The target is a SnoaL-like domain-containing protein from Actinomycetes.

Target sequence: MSQQNIELVRGGYQSFANGDTESLMALFDEDIEWVQPGESAVSGTYRGKAELGEFLVALAAKEPTISPRRFLADGETVIVLSEATIGGETGHSAEVYTIRNGKTMRVQVYGDTAMMERQYGRKPVAATG

Starting binder sequence: MSEADKRAVELLEKFFEFRKAAKEAGLSKEERIKALENYRKSPEFKNAVKERREEAEEQRKKR

Predicted starting complex, target first:
Amino acid sequence: MSQQNIELVRGGYQSFANGDTESLMALFDEDIEWVQPGESAVSGTYRGKAELGEFLVALAAKEPTISPRRFLADGETVIVLSEATIGGETGHSAEVYTIRNGKTMRVQVYGDTAMMERQYGRKPVAATG
Amino acid sequence: MSEADKRAVELLEKFFEFRKAAKEAGLSKEERIKALENYRKSPEFKNAVKERREEAEEQRKKR
Repeated sequence: MSQQNIELVRGGYQSFANGDTESLMALFDEDIEWVQPGESAVSGTYRGKAELGEFLVALAAKEPTISPRRFLADGETVIVLSEATIGGETGHSAEVYTIRNGKTMRVQVYGDTAMMERQYGRKPVAATG
Repeated sequence: MSEADKRAVELLEKFFEFRKAAKEAGLSKEERIKALENYRKSPEFKNAVKERREEAEEQRKKR
């Protein structure tokens, strides 16, 4: 069971790298919650597949290399220790997946928020202000 | 797969197809990143994002 969850999560990283959008999006529950920390332009809480898709497009626009290095599992939880290289800069993160019935319900990222701000820019303060 | 799921997949597919075309055209990584950012900021893409957000919100309200 934990190994099945690890392989499901590993497949998601591969699908993202390959641009296999159907396989990637099929891994997530319709009510997925993805939490990207920090104050970067891609930071936020993305609920549902429509918002997740927007986040993934924004993330992919800088052509990051995301390398999962270690997978740890316990029950419904999978933790991935990852390296990301964006614009020649390398940062580290942990992505914490909650998986139920073979679908990802939630992803909480703990990452290099300073690097993300440098590479993607900061969130706008007020919409157009 | 729900209609909202299909539309979310379509948005991401269009983006990755654009990136693939840029790679096939021989653009460097820097050129591809600039082209992708310009595409993501285009009115066409922004409208597609807006429509999908509105559809998702409407579905939640209809529950």

All structures here are computed, and each gain, loss or preservation of binding is a prediction rather than a measurement.

## Design 1: Val9, Glu13 and Lys41

The binder receives V9Q, E13A and K41N. In its first helix, Val9 rests on target Thr21 and Met25, and Glu13 on Thr21; Lys41 has no steady partner. The combination is predicted to improve binding and becomes the parent for further replacements.

Gln9 keeps valine's contacts, reaches target Glu22 and hydrogen-bonds to Thr21, which Ala13 still touches. An amide may suit this partly polar patch, although its contribution is not isolated.

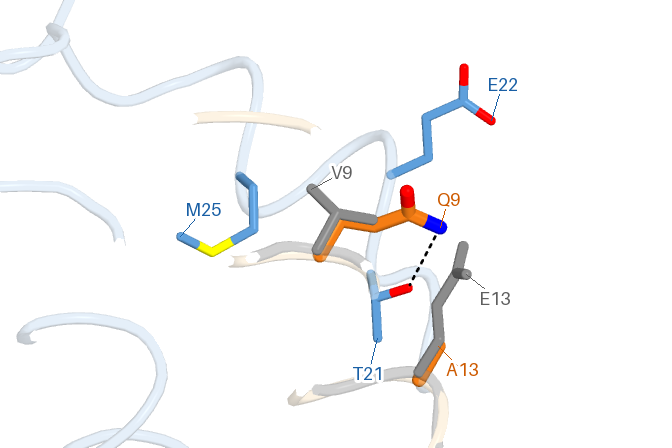
V9Q and E13A beside target Thr21, Glu22 and Met25, with old side chains gray, new ones orange and target residues blue. These views use one predicted model apiece and draw its polar contacts as dashes; the text counts only contacts that most of the models share.

## Design 2: Ala4, Glu10, Phe15 and Arg40

Next come A4S, E10R, F15V and R40M. Binder Phe15 covers target Val57, Ala60 and Ala61, while Arg40 lies against Val57 and Ala58. Ala4 grazes target Lys49, and Glu10 has no lasting contact. Predicted binding improves, making this the parent.

Val15 touches only target Val57, Met40 settles on Ala61, and binder Arg52 gains a salt bridge to target Glu54. Smaller or uncharged side chains may fit this nonpolar stretch more comfortably.

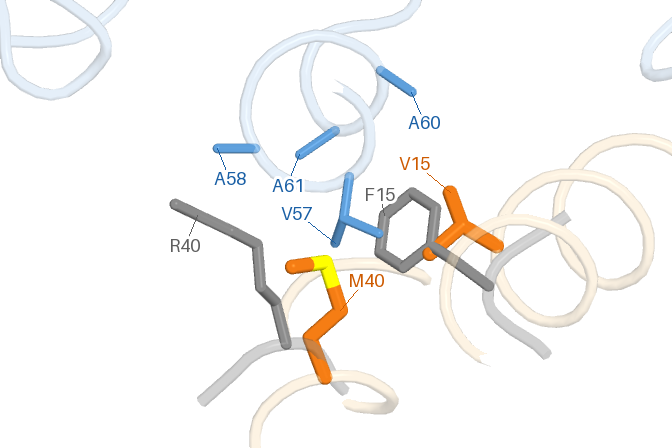
F15V and R40M with target Val57, Ala58, Ala60 and Ala61.

## Design 3: Val15 and Phe45

V15P and F45W replace two binder residues that lean on target Val57. The pair is predicted to impair binding greatly, and the parent stays.

Pro15 still meets Val57, but Trp45 only brushes it, and binder Asp5 loses target Lys49 and Ala50. Proline cannot donate a backbone hydrogen bond and may distort the first helix; tryptophan's bulk could also be responsible.

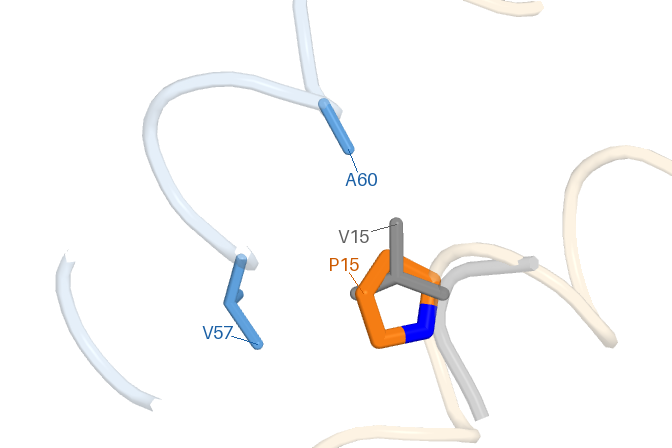
V15P with target Val57 and Ala60.

## Design 4: Ser4, Gln9, Val15 and Met40

S4A, Q9V, V15F and M40R restore starting residues. In the parent, Ser4 skims target Ala50, Gln9 touches Thr21 and Met25, Val15 meets Val57, and Met40 meets Ala61. A large loss of binding is predicted, so the reversions are dropped.

Binder Phe15 and Arg40 recover their original contacts, so broader coverage is not necessarily better. At least one of the four displaced residues appears to matter.

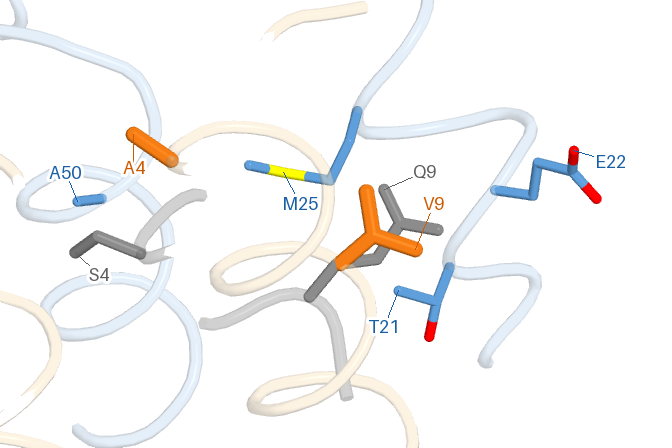
Q9V and S4A with target Thr21, Glu22, Met25 and Ala50.

## Design 5: Arg52

R52M alters a residue in the binder's third helix that lies on target Ala50 and Glu54 and forms a salt bridge with the latter. This single replacement is predicted to improve binding greatly and gives the new parent.

Met52 keeps both contacts without the charge pairing. Meanwhile, binder Gln9 regains its hydrogen bond to target Thr21, and binder Leu11 reaches target Val57. Methionine probably covers this surface without the cost of stripping water from a charged group.

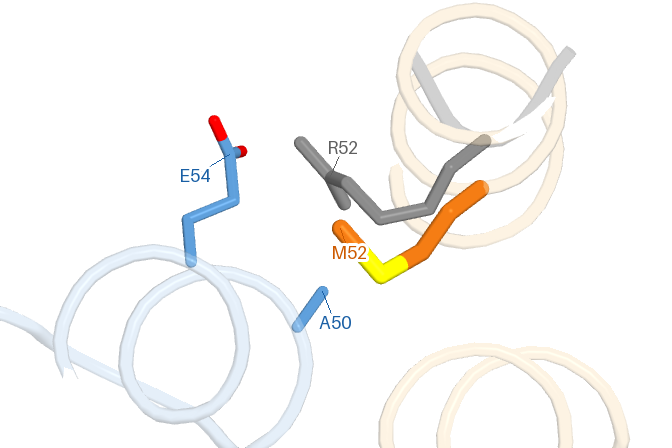
R52M with target Ala50 and Glu54.

## Design 6: Leu12, Val15 and Arg63

This design carries L12N, V15I and R63S. Binder Leu12 nestles among target Thr21, Leu56 and Val57, Val15 touches Val57, and the terminal Arg63 pairs with target Asp31. The replacements are predicted to impair binding severely and are discarded.

No reliable bound arrangement emerges, so new contacts cannot be described. A polar asparagine in leucine's largely hydrophobic seat is the likeliest cause, though the other changes may contribute.

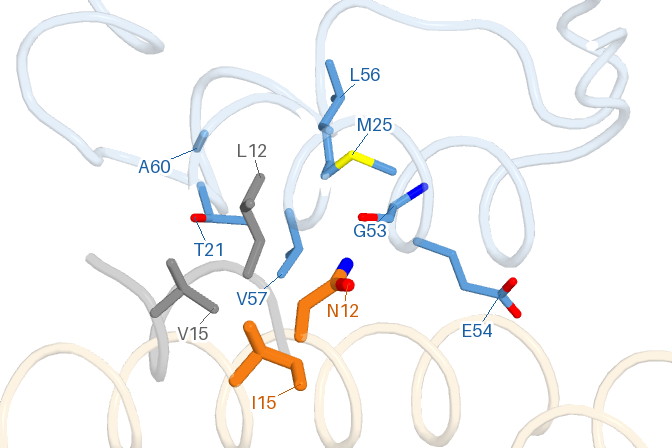
L12N and V15I with target residues including Thr21, Leu56 and Val57.

## Design 7: Phe16

F16L replaces the binder ring that rests against the target's own Phe16, along with Gly19, Thr21 and Ala60. Predicted binding falls sharply, and the parent is retained.

Leu16 reaches only target Gly19. Hydrophobicity alone seems insufficient here: the site probably needs the breadth of an aromatic ring.

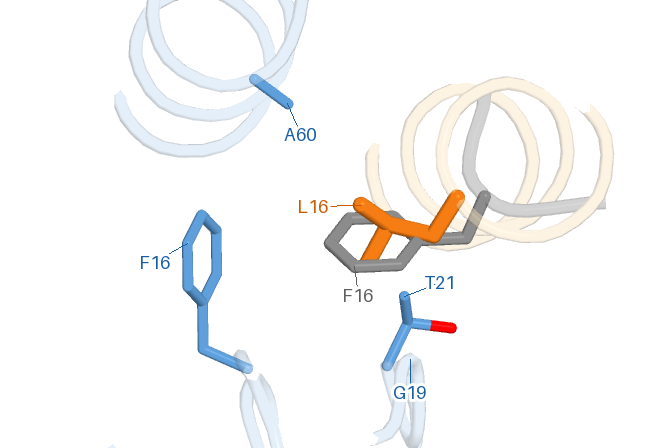
F16L with target Phe16, Gly19, Thr21 and Ala60.

## Design 8: Ala13 and Arg19

A13E and R19Q change first-helix residues that touch target Thr21 and Glu63, respectively. Binding is predicted to stay about the same, and neither is carried forward.

Glu13 still meets Thr21, while Gln19 trades Glu63 for a hydrogen bond to the backbone of target Ala60. Binder Gln9 loses its hydrogen bond, so gains and losses may cancel.

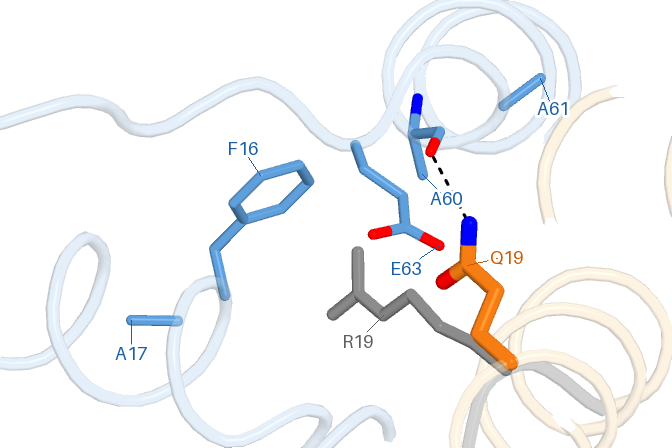
R19Q with target residues including Ala60, Ala61 and Glu63.

## Design 9: Asn38

N38A shortens a residue in the binder's second helix that has no steady target contact. The replacement is predicted to leave binding essentially unchanged, so the parent stands.

Ala38 also lacks a partner, which probably explains the tolerance.

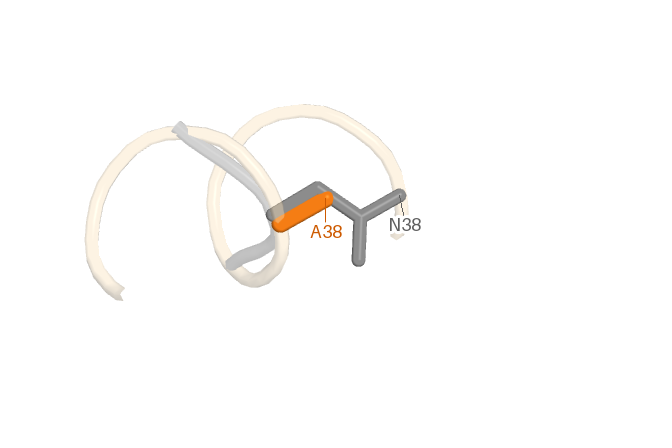
N38A, with no target residue close enough to be drawn.

## Design 10: Lys29 and Ala56

K29L is paired with A56R. Binder Lys29 lies along target Glu63 and hydrogen-bonds to its backbone, while Ala56 barely reaches target Ala50. Together they are predicted to impair binding and are set aside.

Leu29 keeps the contact but cannot supply the side-chain hydrogen bond. Arg56 touches target Ala50 and Glu51 and forms a salt bridge with Glu54, yet this apparently fails to offset the losses, which include binder Arg63's pairing with target Asp31.

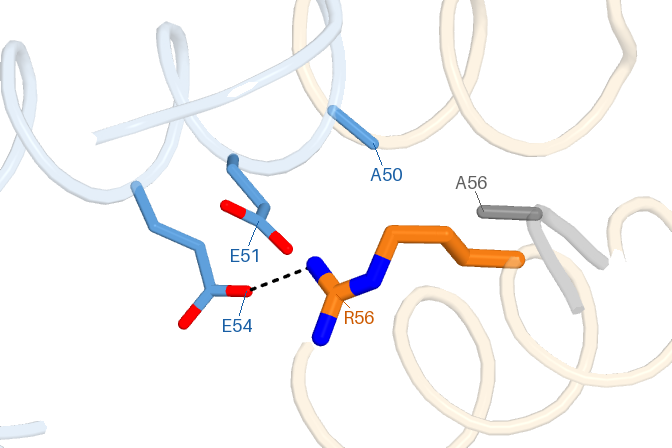
A56R with target Ala50, Glu51 and Glu54.

## Design 11: Ser2, Phe16 and Ile33

The replacements are S2N, F16Q and I33V. Binder Ser2 grazes target Glu30, Phe16 spans target Phe16, Gly19, Thr21 and Ala60, and Ile33 meets target Lys62 and Glu63. The prediction is for greatly impaired binding, leaving the parent in place.

Val33 preserves its contacts and Asn2 has no steady ones. Gln16, like leucine before it, retains only target Gly19, pointing again to the missing ring.

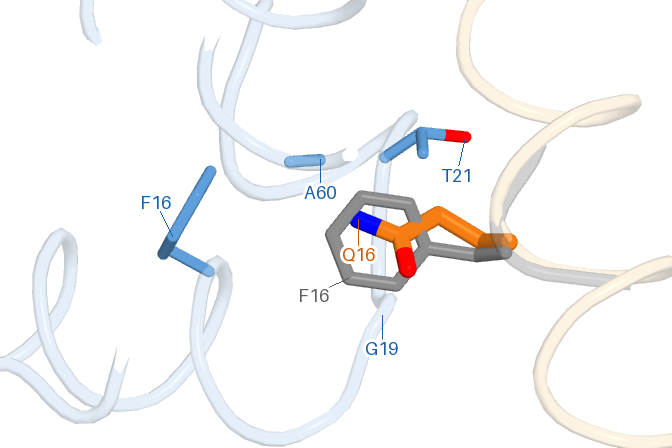
F16Q with target Phe16, Gly19, Thr21 and Ala60.

## Design 12: Asp5, Ala13 and Ala56

D5G joins A13E and A56R. Binder Asp5 touches target Lys49 but sits near the like-charged Glu30; Ala13 meets target Thr21, and Ala56 skims Ala50. Little change in binding is predicted, and the parent is kept.

Gly5 removes the close like charge, Glu13 stays on Thr21, and Arg56 again pairs with target Glu54. The loss of binder Gln9's hydrogen bond may offset any benefit. Arginine's tolerance here suggests, without proving, that K29L drove the decline in design 10.

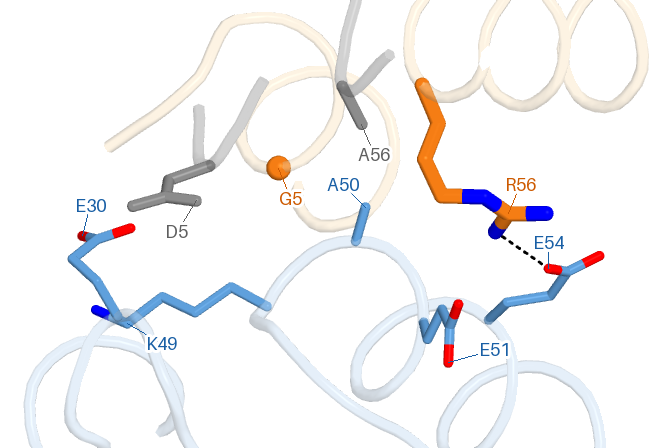
A56R and D5G with target Glu30, Lys49, Ala50, Glu51 and Glu54.

## Design 13: Phe16 and Glu37

F16K and E37R replace the binder's ring beside target Phe16, Gly19, Thr21 and Ala60, and a glutamate with no steady partner. This design is predicted to impair binding severely and is not pursued.

The model finds no dependable placement for the binder. Exchanging the ring for a charge is the probable cause, consistent with the other replacements at position 16, though E37R is not tested alone.

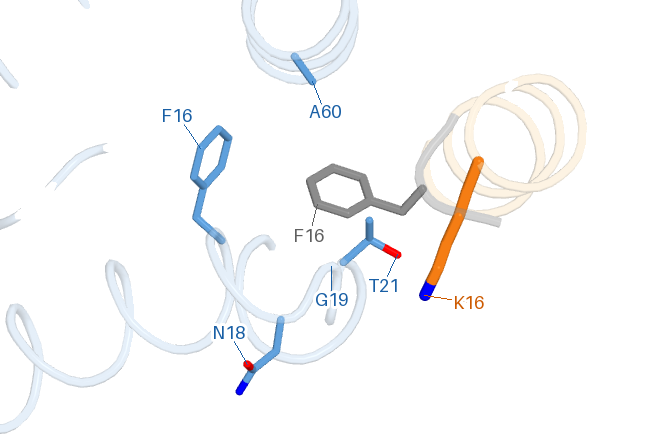
F16K with target Phe16, Asn18, Gly19, Thr21 and Ala60.

## Design 14: Ala13, Glu51 and Glu55

A13E is combined with E51K and E55V. Binder Ala13 touches target Thr21, whereas the two third-helix glutamates have no lasting contacts. Predicted binding is roughly preserved, and the parent remains.

Glu13 keeps the Thr21 contact, and Lys51 and Val55 find no partners. All three positions appear permissive.

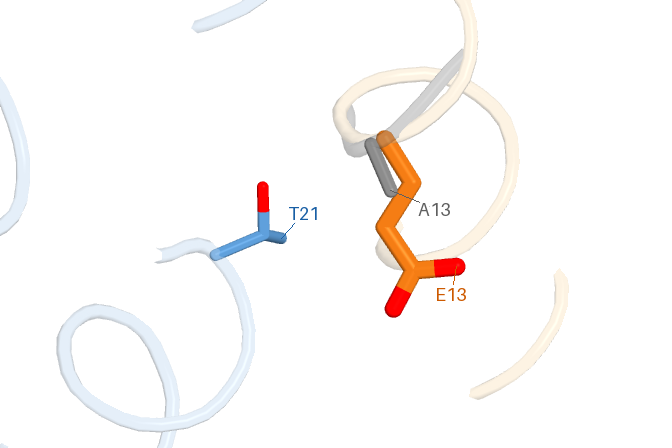
A13E with target Thr21.

## Design 15: Arg32, Met52 and Arg63

Here the binder takes R32S, M52Q and R63K. Its Arg32 and Arg63 form salt bridges with target Glu63 and Asp31, respectively, and Met52 covers target Ala50 and Glu54. The set is predicted to impair binding and is left behind.

Lys63 preserves its salt bridge, Ser32 offers a hydrogen bond instead, and Gln52 loses steady contact. Either the lost charge pair or the lost methionine packing could account for the decline.

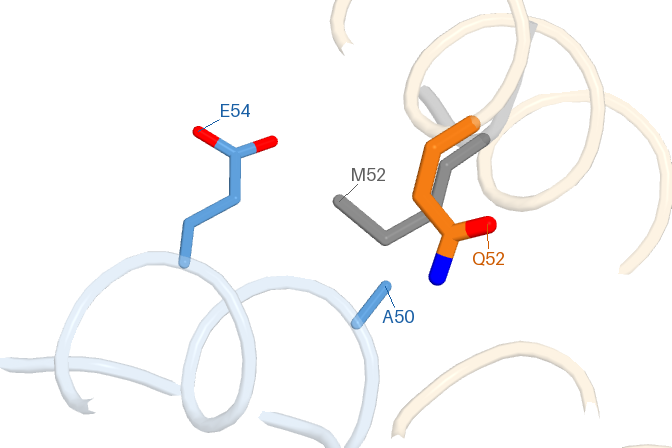
M52Q with target Ala50 and Glu54.

## Design 16: Asp5 and Arg19

D5G and R19Q now appear together. Binder Asp5 lies against target Lys49 and near Glu30, while Arg19 touches target Glu63. The pair is predicted to improve binding and is adopted.

Gln19 hydrogen-bonds to the backbone of target Ala60. Gly5 scarcely touches the target, but binder Met1 now rests on target Met25 and Lys49, and binder Ser2 hydrogen-bonds to Glu30. Removing the acid may let the amino terminus settle closer. Both replacements appeared earlier in neutral designs containing A13E, so their benefit seems to depend on context.

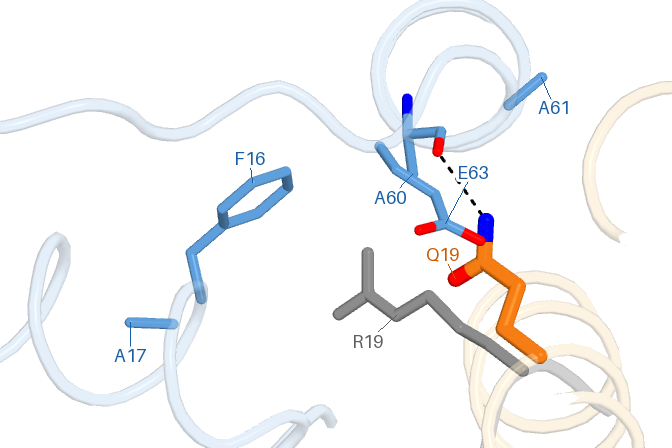
R19Q with target residues including Ala60, Ala61 and Glu63.

## The resulting binder

Design 16 is the best overall, with a confidently modelled interface and much better predicted binding than the start. It carries A4S, D5G, V9Q, E10R, E13A, F15V, R19Q, R40M, K41N and R52M.

Final sequence: MSESGKRAQRLLAKVFEFQKAAKEAGLSKEERIKALENYMNSPEFKNAVKEMREEAEEQRKKR

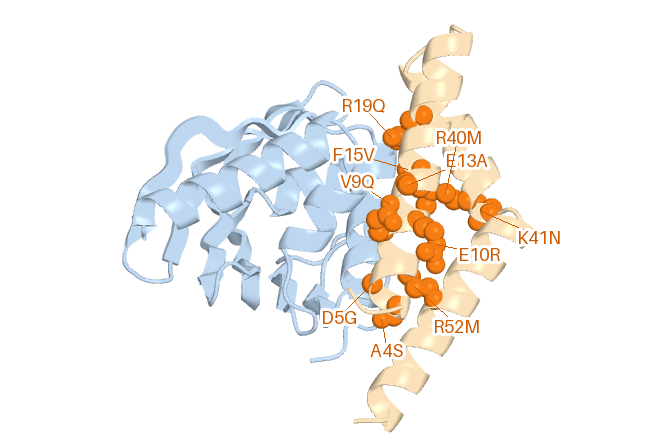
The final complex, with the target pale blue, the binder pale orange and side chains that differ from the start as orange spheres.

The predictions favor a hydrophobic center on the binder's first helix: an aromatic Phe16 against target Phe16, Gly19, Thr21 and Ala60, and Leu12 against target Thr21, Leu56 and Val57. Nearby, they favor a compact Val15 and an uncharged Met40 at target Val57. Methionine is preferred to arginine at binder position 52, over target Ala50 and Glu54. Only the preferences at 16 and 52 rest on single replacements.

Around this center, the favored designs use polar side chains: Gln9 for target Thr21, Gln19 for the Ala60 backbone, Lys29 and Arg32 for Glu63, and Arg53 for Glu54. Binder positions 13, 38, 51 and 55 appear tolerant. The predictions discourage losing the ring at 16 and, less directly, a polar residue at 12, proline at 15 or an acid close to target Glu30. An extra salt bridge to target Glu54 does not by itself ensure better predicted binding.